# Changes to a minibinder against an acyl carrier protein from Mumia

Target sequence: MQTPPPSVVDEIASIVDQIIPTRDDGALNPSSSFVDDLRMERPALGELALAIEERFGVRVPEEALAGTVGDVVALVERELASG

Starting minibinder sequence: SPRRRREIVERIIALFRELFDELGVNGNPALRASLDEFIALGRGGDPAAVSQGYRLLRALHREAAAQSERAFEIFVAYSNIIRDELFALRREDQ

Structure prediction before any mutation:
Amino acid sequence: MQTPPPSVVDEIASIVDQIIPTRDDGALNPSSSFVDDLRMERPALGELALAIEERFGVRVPEEALAGTVGDVVALVERELASG
Amino acid sequence: SPRRRREIVERIIALFRELFDELGVNGNPALRASLDEFIALGRGGDPAAVSQGYRLLRALHREAAAQSERAFEIFVAYSNIIRDELFALRREDQ
Repeated sequence: MQTPPPSVVDEIASIVDQIIPTRDDGALNPSSSFVDDLRMERPALGELALAIEERFGVRVPEEALAGTVGDVVALVERELASG
Repeated sequence: SPRRRREIVERIIALFRELFDELGVNGNPALRASLDEFIALGRGGDPAAVSQGYRLLRALHREAAAQSERAFEIFVAYSNIIRDELFALRREDQ
């Protein structure tokens, strides 16, 4: 299978899958909450923040992970557009 | 500015050395090699220093989480500061 250019949401989904590999292989829903729906606890949230910062070069403060996948995608897209 | 960049790099090195001391990992050869690589890249002006800094942070994250809750909290405190500095370093490299 070819590897099309990944979108921000695809790359974040890939990072989440690396951190919680027992997650079922359904598409990651942008409305999914990291805490409430994906059941991520503080160590996993920390890994996620570091991986996102490394991959995209944006700062991901702890409160950014209190919401949904879509919230983080929007943060990353916004930061990438500004510079 | 080259001077501001050097100051940021040296602060990050100092923070990593403190964290190594706090976690008791100075004898860990893989972590030492990773720190040495960050130092070489950072002092050499290589923008790959930022990526290497994050790789070292991720390795220290896994180590601290494996040690204890106390070690993890120590790591989190240092990580927050180091991440701010890595962000600043990245902007200097732009």

All structures and effects described here were obtained by computation, and none was measured experimentally.

## R58K+D84F+F87Y+R90M

Predicted binding with R58K+D84F+F87Y+R90M worsened greatly relative to the starting design, which remained the parent sequence. The variant could not be placed reliably on the target. In the parent, binder Arg58 and Asp84 had formed salt bridges with target Glu54 and Arg59, respectively, Phe87 had rested on target Val58, and Arg90 had hydrogen-bonded to the backbone of target Glu53. Phenylalanine and methionine cannot supply such polar interactions, although no single change could be blamed.

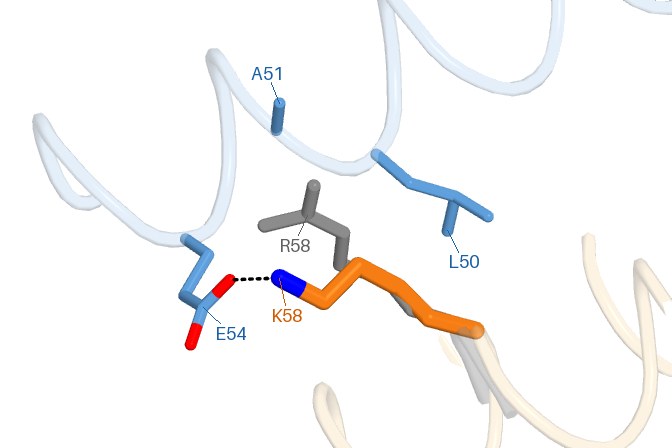
R58K beside target Leu50, Ala51 and Glu54, with the old side chain gray, the new one orange and target residues blue. In every panel, a dashed line is a polar contact in that particular model; a bond that most other predictions lack is treated as absent in the text.

## Y54I+L57F+R83W+R90K

The Y54I+L57F+R83W+R90K variant was predicted to bind far more weakly than the parent sequence, and no dependable complex emerged. Binder Tyr54, Leu57 and Arg83 had all packed against target Leu50, while Tyr54, Arg83 and Arg90 had made polar contacts with target Glu53. Reshaping these side chains together may have disrupted both the hydrophobic fit and the hydrogen bonding beside it.

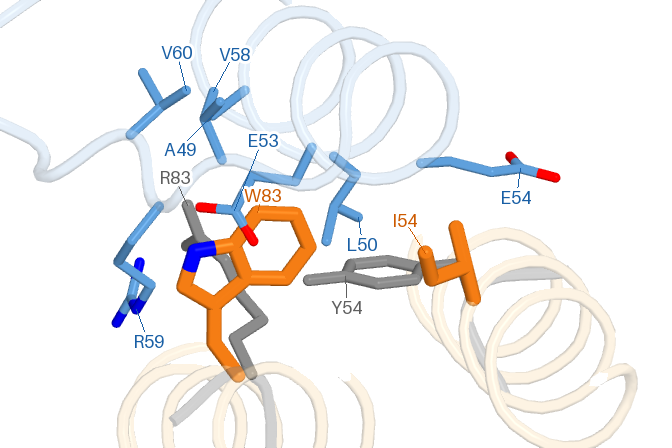
R83W and Y54I, superimposed on the parent's pose, near target Leu50, Glu53, Glu54 and Arg59.

## L57I+E73N+R83L

As a result of L57I+E73N+R83L, much of the predicted affinity was lost, and the binding orientation was uncertain. The changes removed the charges that had paired binder Glu73 with target Arg42 and binder Arg83 with target Glu53. They also put a β-branched residue at position 57, where leucine had contacted target Leu50. Their separate effects were unresolved.

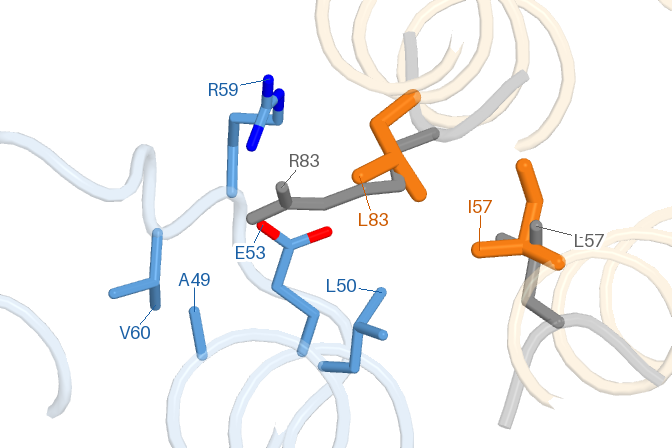
R83L and L57I near target Leu50, Glu53, Arg59 and Val60.

## D46S

The D46S variant's computed affinity was essentially maintained, and the parent sequence was kept. Binder residue 46 lay in a loop and had no persistent target contact as either aspartate or serine, so its charge appeared dispensable.

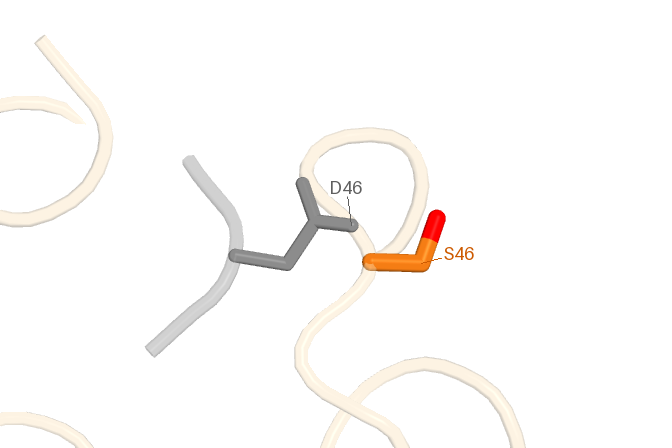
D46S, with no target residue close enough to be drawn.

## R55K

The modelled interface after R55K was plausibly as stable as before, and the change was not adopted. Lysine preserved the positive charge on binder helix 3 and, like arginine, only grazed target Glu54. A new hydrogen bond from binder Ser51 to that glutamate brought no evident benefit.

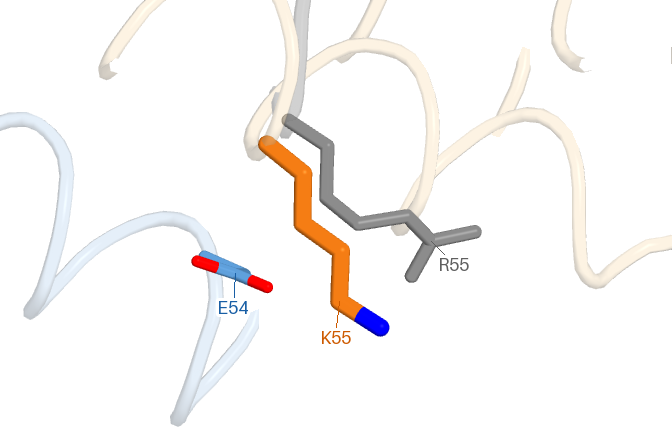
R55K beside target Glu54.

## R62Q+F72E+R90E

With R62Q+F72E+R90E, predicted binding deteriorated sharply, leaving no trustworthy model of the complex. Binder Arg62 had paired with target Glu47, Phe72 had covered target Pro43, and Arg90 had reached the backbone of target Glu53. Removing two positive charges and adding two negative ones probably suited this glutamate-rich surface poorly, and the aromatic cover for the proline was removed as well.

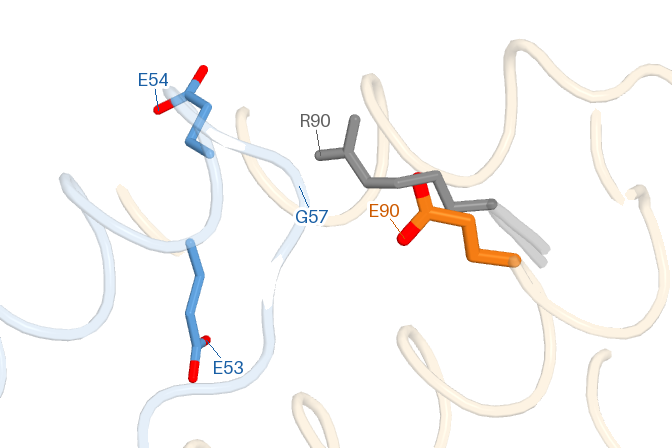
R90E near target Glu53, Glu54 and Gly57.

## R55Y+R83E+Q94E

The R55Y+R83E+Q94E variant was expected to bind more weakly than the parent sequence and was set aside. Binder Arg83 had formed a salt bridge with target Glu53 while lying close to the like-charged target Arg59. Glutamate reversed this arrangement, pairing with Arg59 but facing Glu53, and no longer bonded to the backbone of target Val60.

Binder Tyr55 and Glu94 made no lasting target contact. Helix 3 also lost interactions, including the bridge from binder Arg58 to target Glu54, and new contacts elsewhere apparently did not compensate.

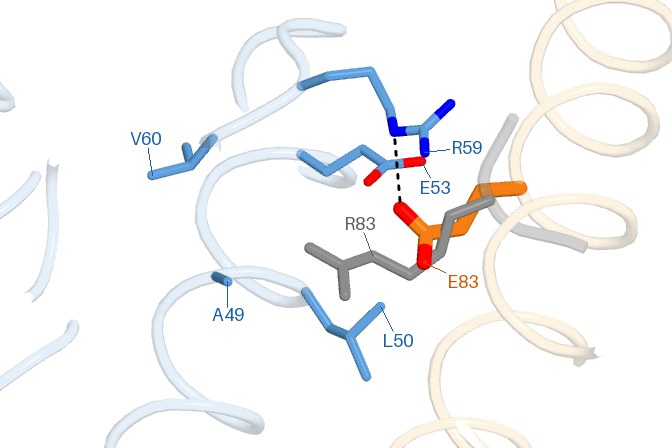
R83E among target Leu50, Glu53, Arg59 and Val60.

## E22R+F72Y+N80Q

As a result of E22R+F72Y+N80Q, predicted affinity was gained, and this design became the parent sequence. On binder helix 4, Tyr72 lay against target Arg42 as well as Pro43, whereas phenylalanine had contacted only the proline. Gln80 hydrogen-bonded to target Arg59, replacing a backbone-mediated bond made by the shorter asparagine. Residue 22, on helix 1, stayed away from the target, although arginine there might have favored its acidic surface at a distance. The gain could not be assigned to one change.

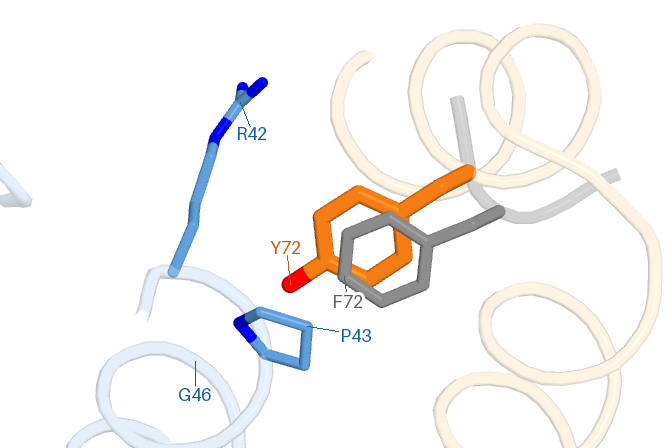
F72Y near target Arg42, Pro43 and Gly46.

## L56F

The L56F variant's predicted affinity increased, and the change was carried forward. Neither leucine nor phenylalanine at this helix 3 position engaged the target steadily, so the effect was presumably indirect, perhaps through packing within the binder. Binder Phe87 shifted from target Val58 to Gly57, Arg90 gained a hydrogen bond to the backbone of target Glu54, and Tyr54 lost contact with target Leu50. These rearrangements did not clearly explain the improvement.

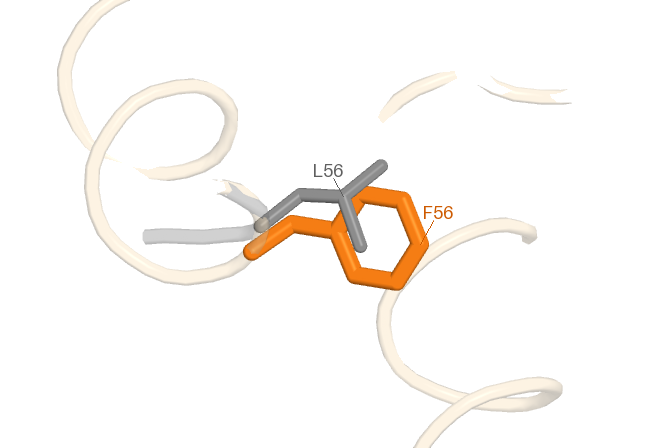
L56F, with no target residue near enough to be shown.

## S34G+D46S+H61N+S79A

The modelled interface after S34G+D46S+H61N+S79A was plausibly more stable, and this design became the parent sequence. Binder Asn61 kept the hydrogen bond that histidine had made to the backbone of target Pro43 but gave up its packing against Pro43, Glu47 and Leu50. Ala79 lost serine's marginal contact with target Leu50, and residues 34 and 46 remained outside the interface.

Binder Tyr54 returned to target Leu50, while Arg58 exchanged its salt bridge with target Glu54 for one with Glu47. The smaller residue at 61 may have made room for this, but it was not tested alone.

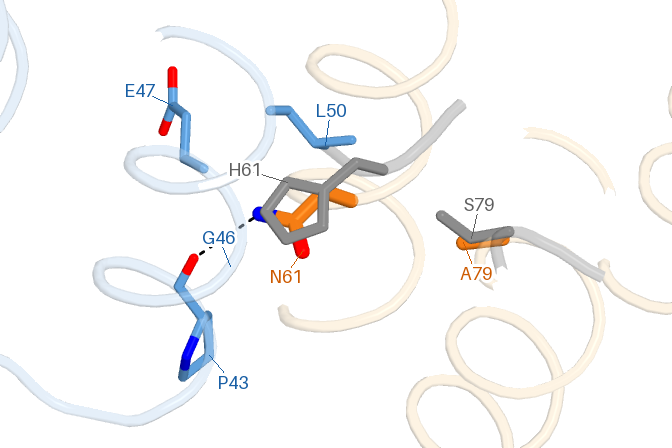
H61N and S79A near target Pro43, Gly46, Glu47 and Leu50.

## E73A

Predicted binding with E73A held roughly steady, and the parent sequence was retained. Alanine abolished the salt bridge between binder Glu73 and target Arg42, while binder Phe87 regained contact with target Val58. The bridge seemed to contribute little, as is common for ion pairs that compete with water.

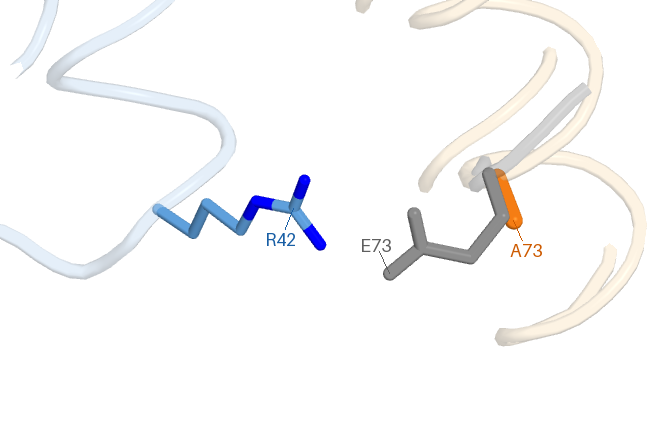
E73A beside target Arg42.

## Y72F

The Y72F variant and the parent sequence were predicted to bind about equally, so tyrosine was kept. Phenylalanine packed against both target Arg42 and Pro43, suggesting that the ring mattered more than the hydroxyl in this background. Binder Asn61 lost its hydrogen bond to the Pro43 backbone without apparent cost.

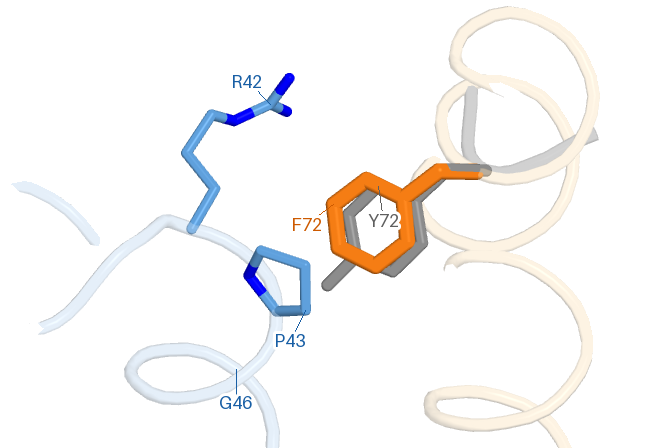
Y72F beside target Arg42, Pro43 and Gly46.

## Y54H+Y72S+F75Y+R90H

As a result of Y54H+Y72S+F75Y+R90H, computed affinity fell steeply, and the changes were discarded. Binder His54 lacked tyrosine's packing on target Leu50 and its hydrogen bond to target Glu53. Ser72 no longer reached target Arg42 or Pro43, and the neighboring Glu73 bridge disappeared. His90 still touched target Gly57 but lost the bonds to the Glu53 and Glu54 backbone, while Tyr75, like phenylalanine, only brushed target Leu50. The shorter side chains probably loosened the middle and both ends of the interface at once.

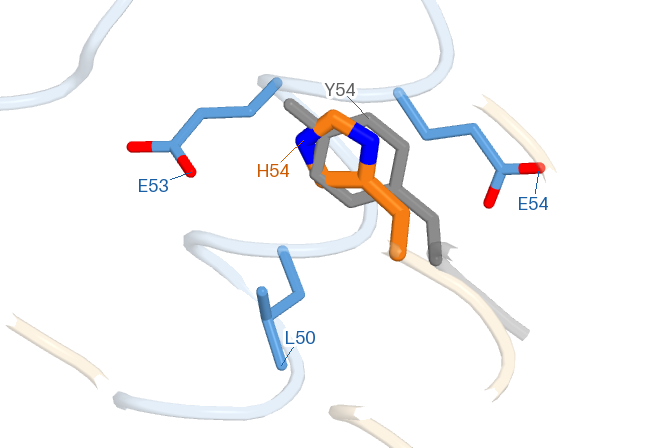
Y54H near target Leu50, Glu53 and Glu54.

## S51Q+S68D+Q80D+R83Q

The S51Q+S68D+Q80D+R83Q variant's expected affinity was about the same, and the parent sequence stood. Binder Asp80 turned the hydrogen bond with target Arg59 into a salt bridge. Gln83 still packed on target Leu50 and hydrogen-bonded to target Glu53, giving up arginine's salt bridge and its bond to the Val60 backbone but relieving the repulsion from Arg59. Binder Tyr54 left target Leu50, and residues 51 and 68 made little or no contact. Gains and losses may have balanced, and a positive charge at 83 was not essential in this combination.

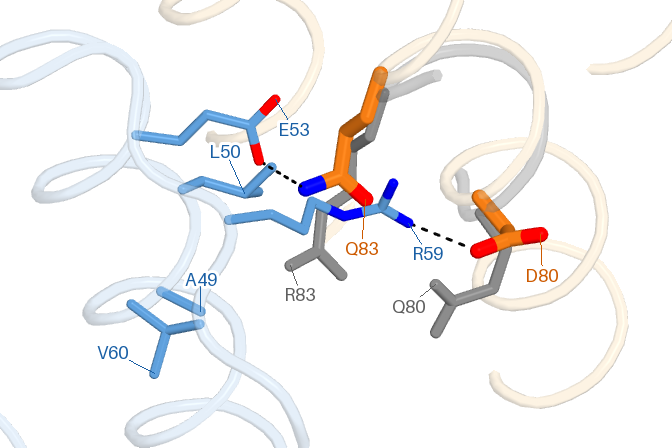
R83Q and Q80D near target Leu50, Glu53, Arg59 and Val60.

## R62K

After R62K, the modelled interface was plausibly no more or less stable, and the change was not taken up. Lysine did not maintain the salt bridge from binder Arg62 to target Glu47. That glutamate was also paired with binder Arg58 in the parent sequence, which may have made a second partner redundant.

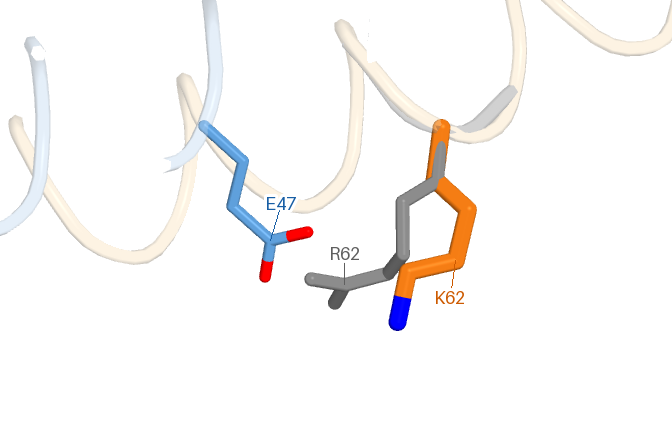
R62K beside target Glu47.

## Y54I+R58H+D84Q

Predicted binding with Y54I+R58H+D84Q was far poorer than for the parent sequence. Binder Ile54 still packed on target Leu50 and Glu54 but lost all contact with Glu53. His58 and Gln84 kept touching target Glu47 and Arg59, respectively, without the former salt bridges. Binder Arg90 also lost its hydrogen bonds to the target backbone. Because much of the packing survived, the combined loss of polar interactions was the likelier cause.

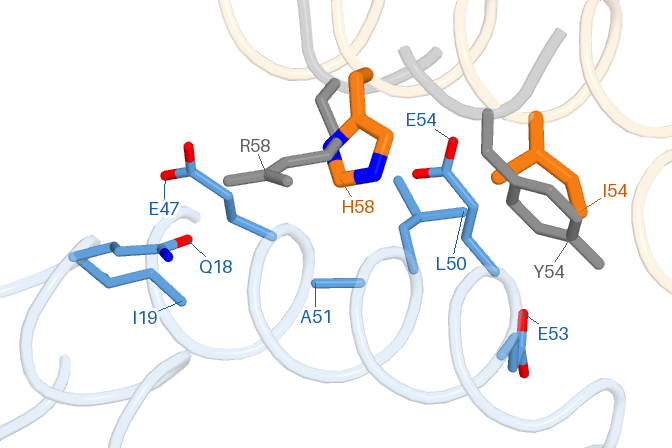
R58H and Y54I near target Glu47, Leu50, Ala51, Glu53 and Glu54.

## The resulting design and the target's preferences

The best design carried E22R+S34G+D46S+L56F+H61N+F72Y+S79A+N80Q. It had a confidently modelled interface and was predicted to bind far better than the starting design.

Final sequence: SPRRRREIVERIIALFRELFDRLGVNGNPALRAGLDEFIALGRGGSPAAVSQGYRFLRALNREAAAQSERAYEIFVAYAQIIRDELFALRREDQ

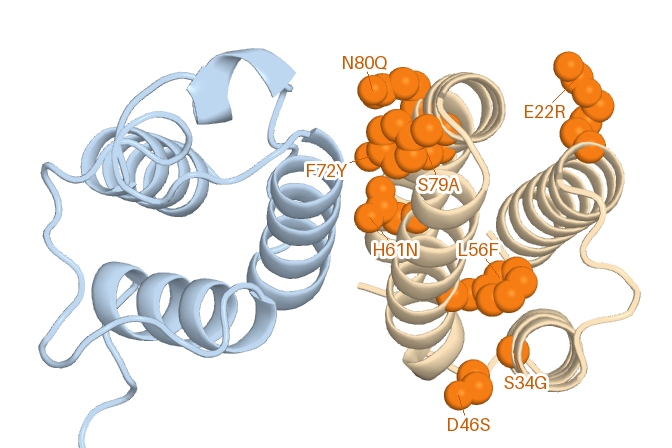
The whole final complex, with the target pale blue, the binder pale orange and side chains that differ from the start as orange spheres.

The predictions favored an interface on binder helices 3 and 4 that covered target Leu50 and paired with the surrounding charges. Tyr54, Leu57, Arg58 and Arg83 supplied that cover, with Tyr54 also hydrogen-bonding to target Glu53 and Arg58 pairing with target Glu47. Position 83 suited a long hydrogen-bond donor for Glu53, either arginine or, alongside Asp80, glutamine. Target Arg59 was well matched by binder Asp84 and an amide or acid at 80.

At one end, the models favored an aromatic ring at binder position 72 over target Arg42 and Pro43, with asparagine at 61 nearby. At the other, they favored Arg90 against the backbone of target Glu53 and Glu54. Phenylalanine at 56 helped without direct contact, whereas the salt bridges of binder Arg62 and Glu73 were individually expendable.

The predictions argued against designs that shortened binder residues 54, 72 or 90, put a hydrophobic residue at 83, or placed glutamate at 83 or 90 near target Glu53. These cautions came from combined changes, and the clearest pattern was the cost of removing several polar interactions without replacing them.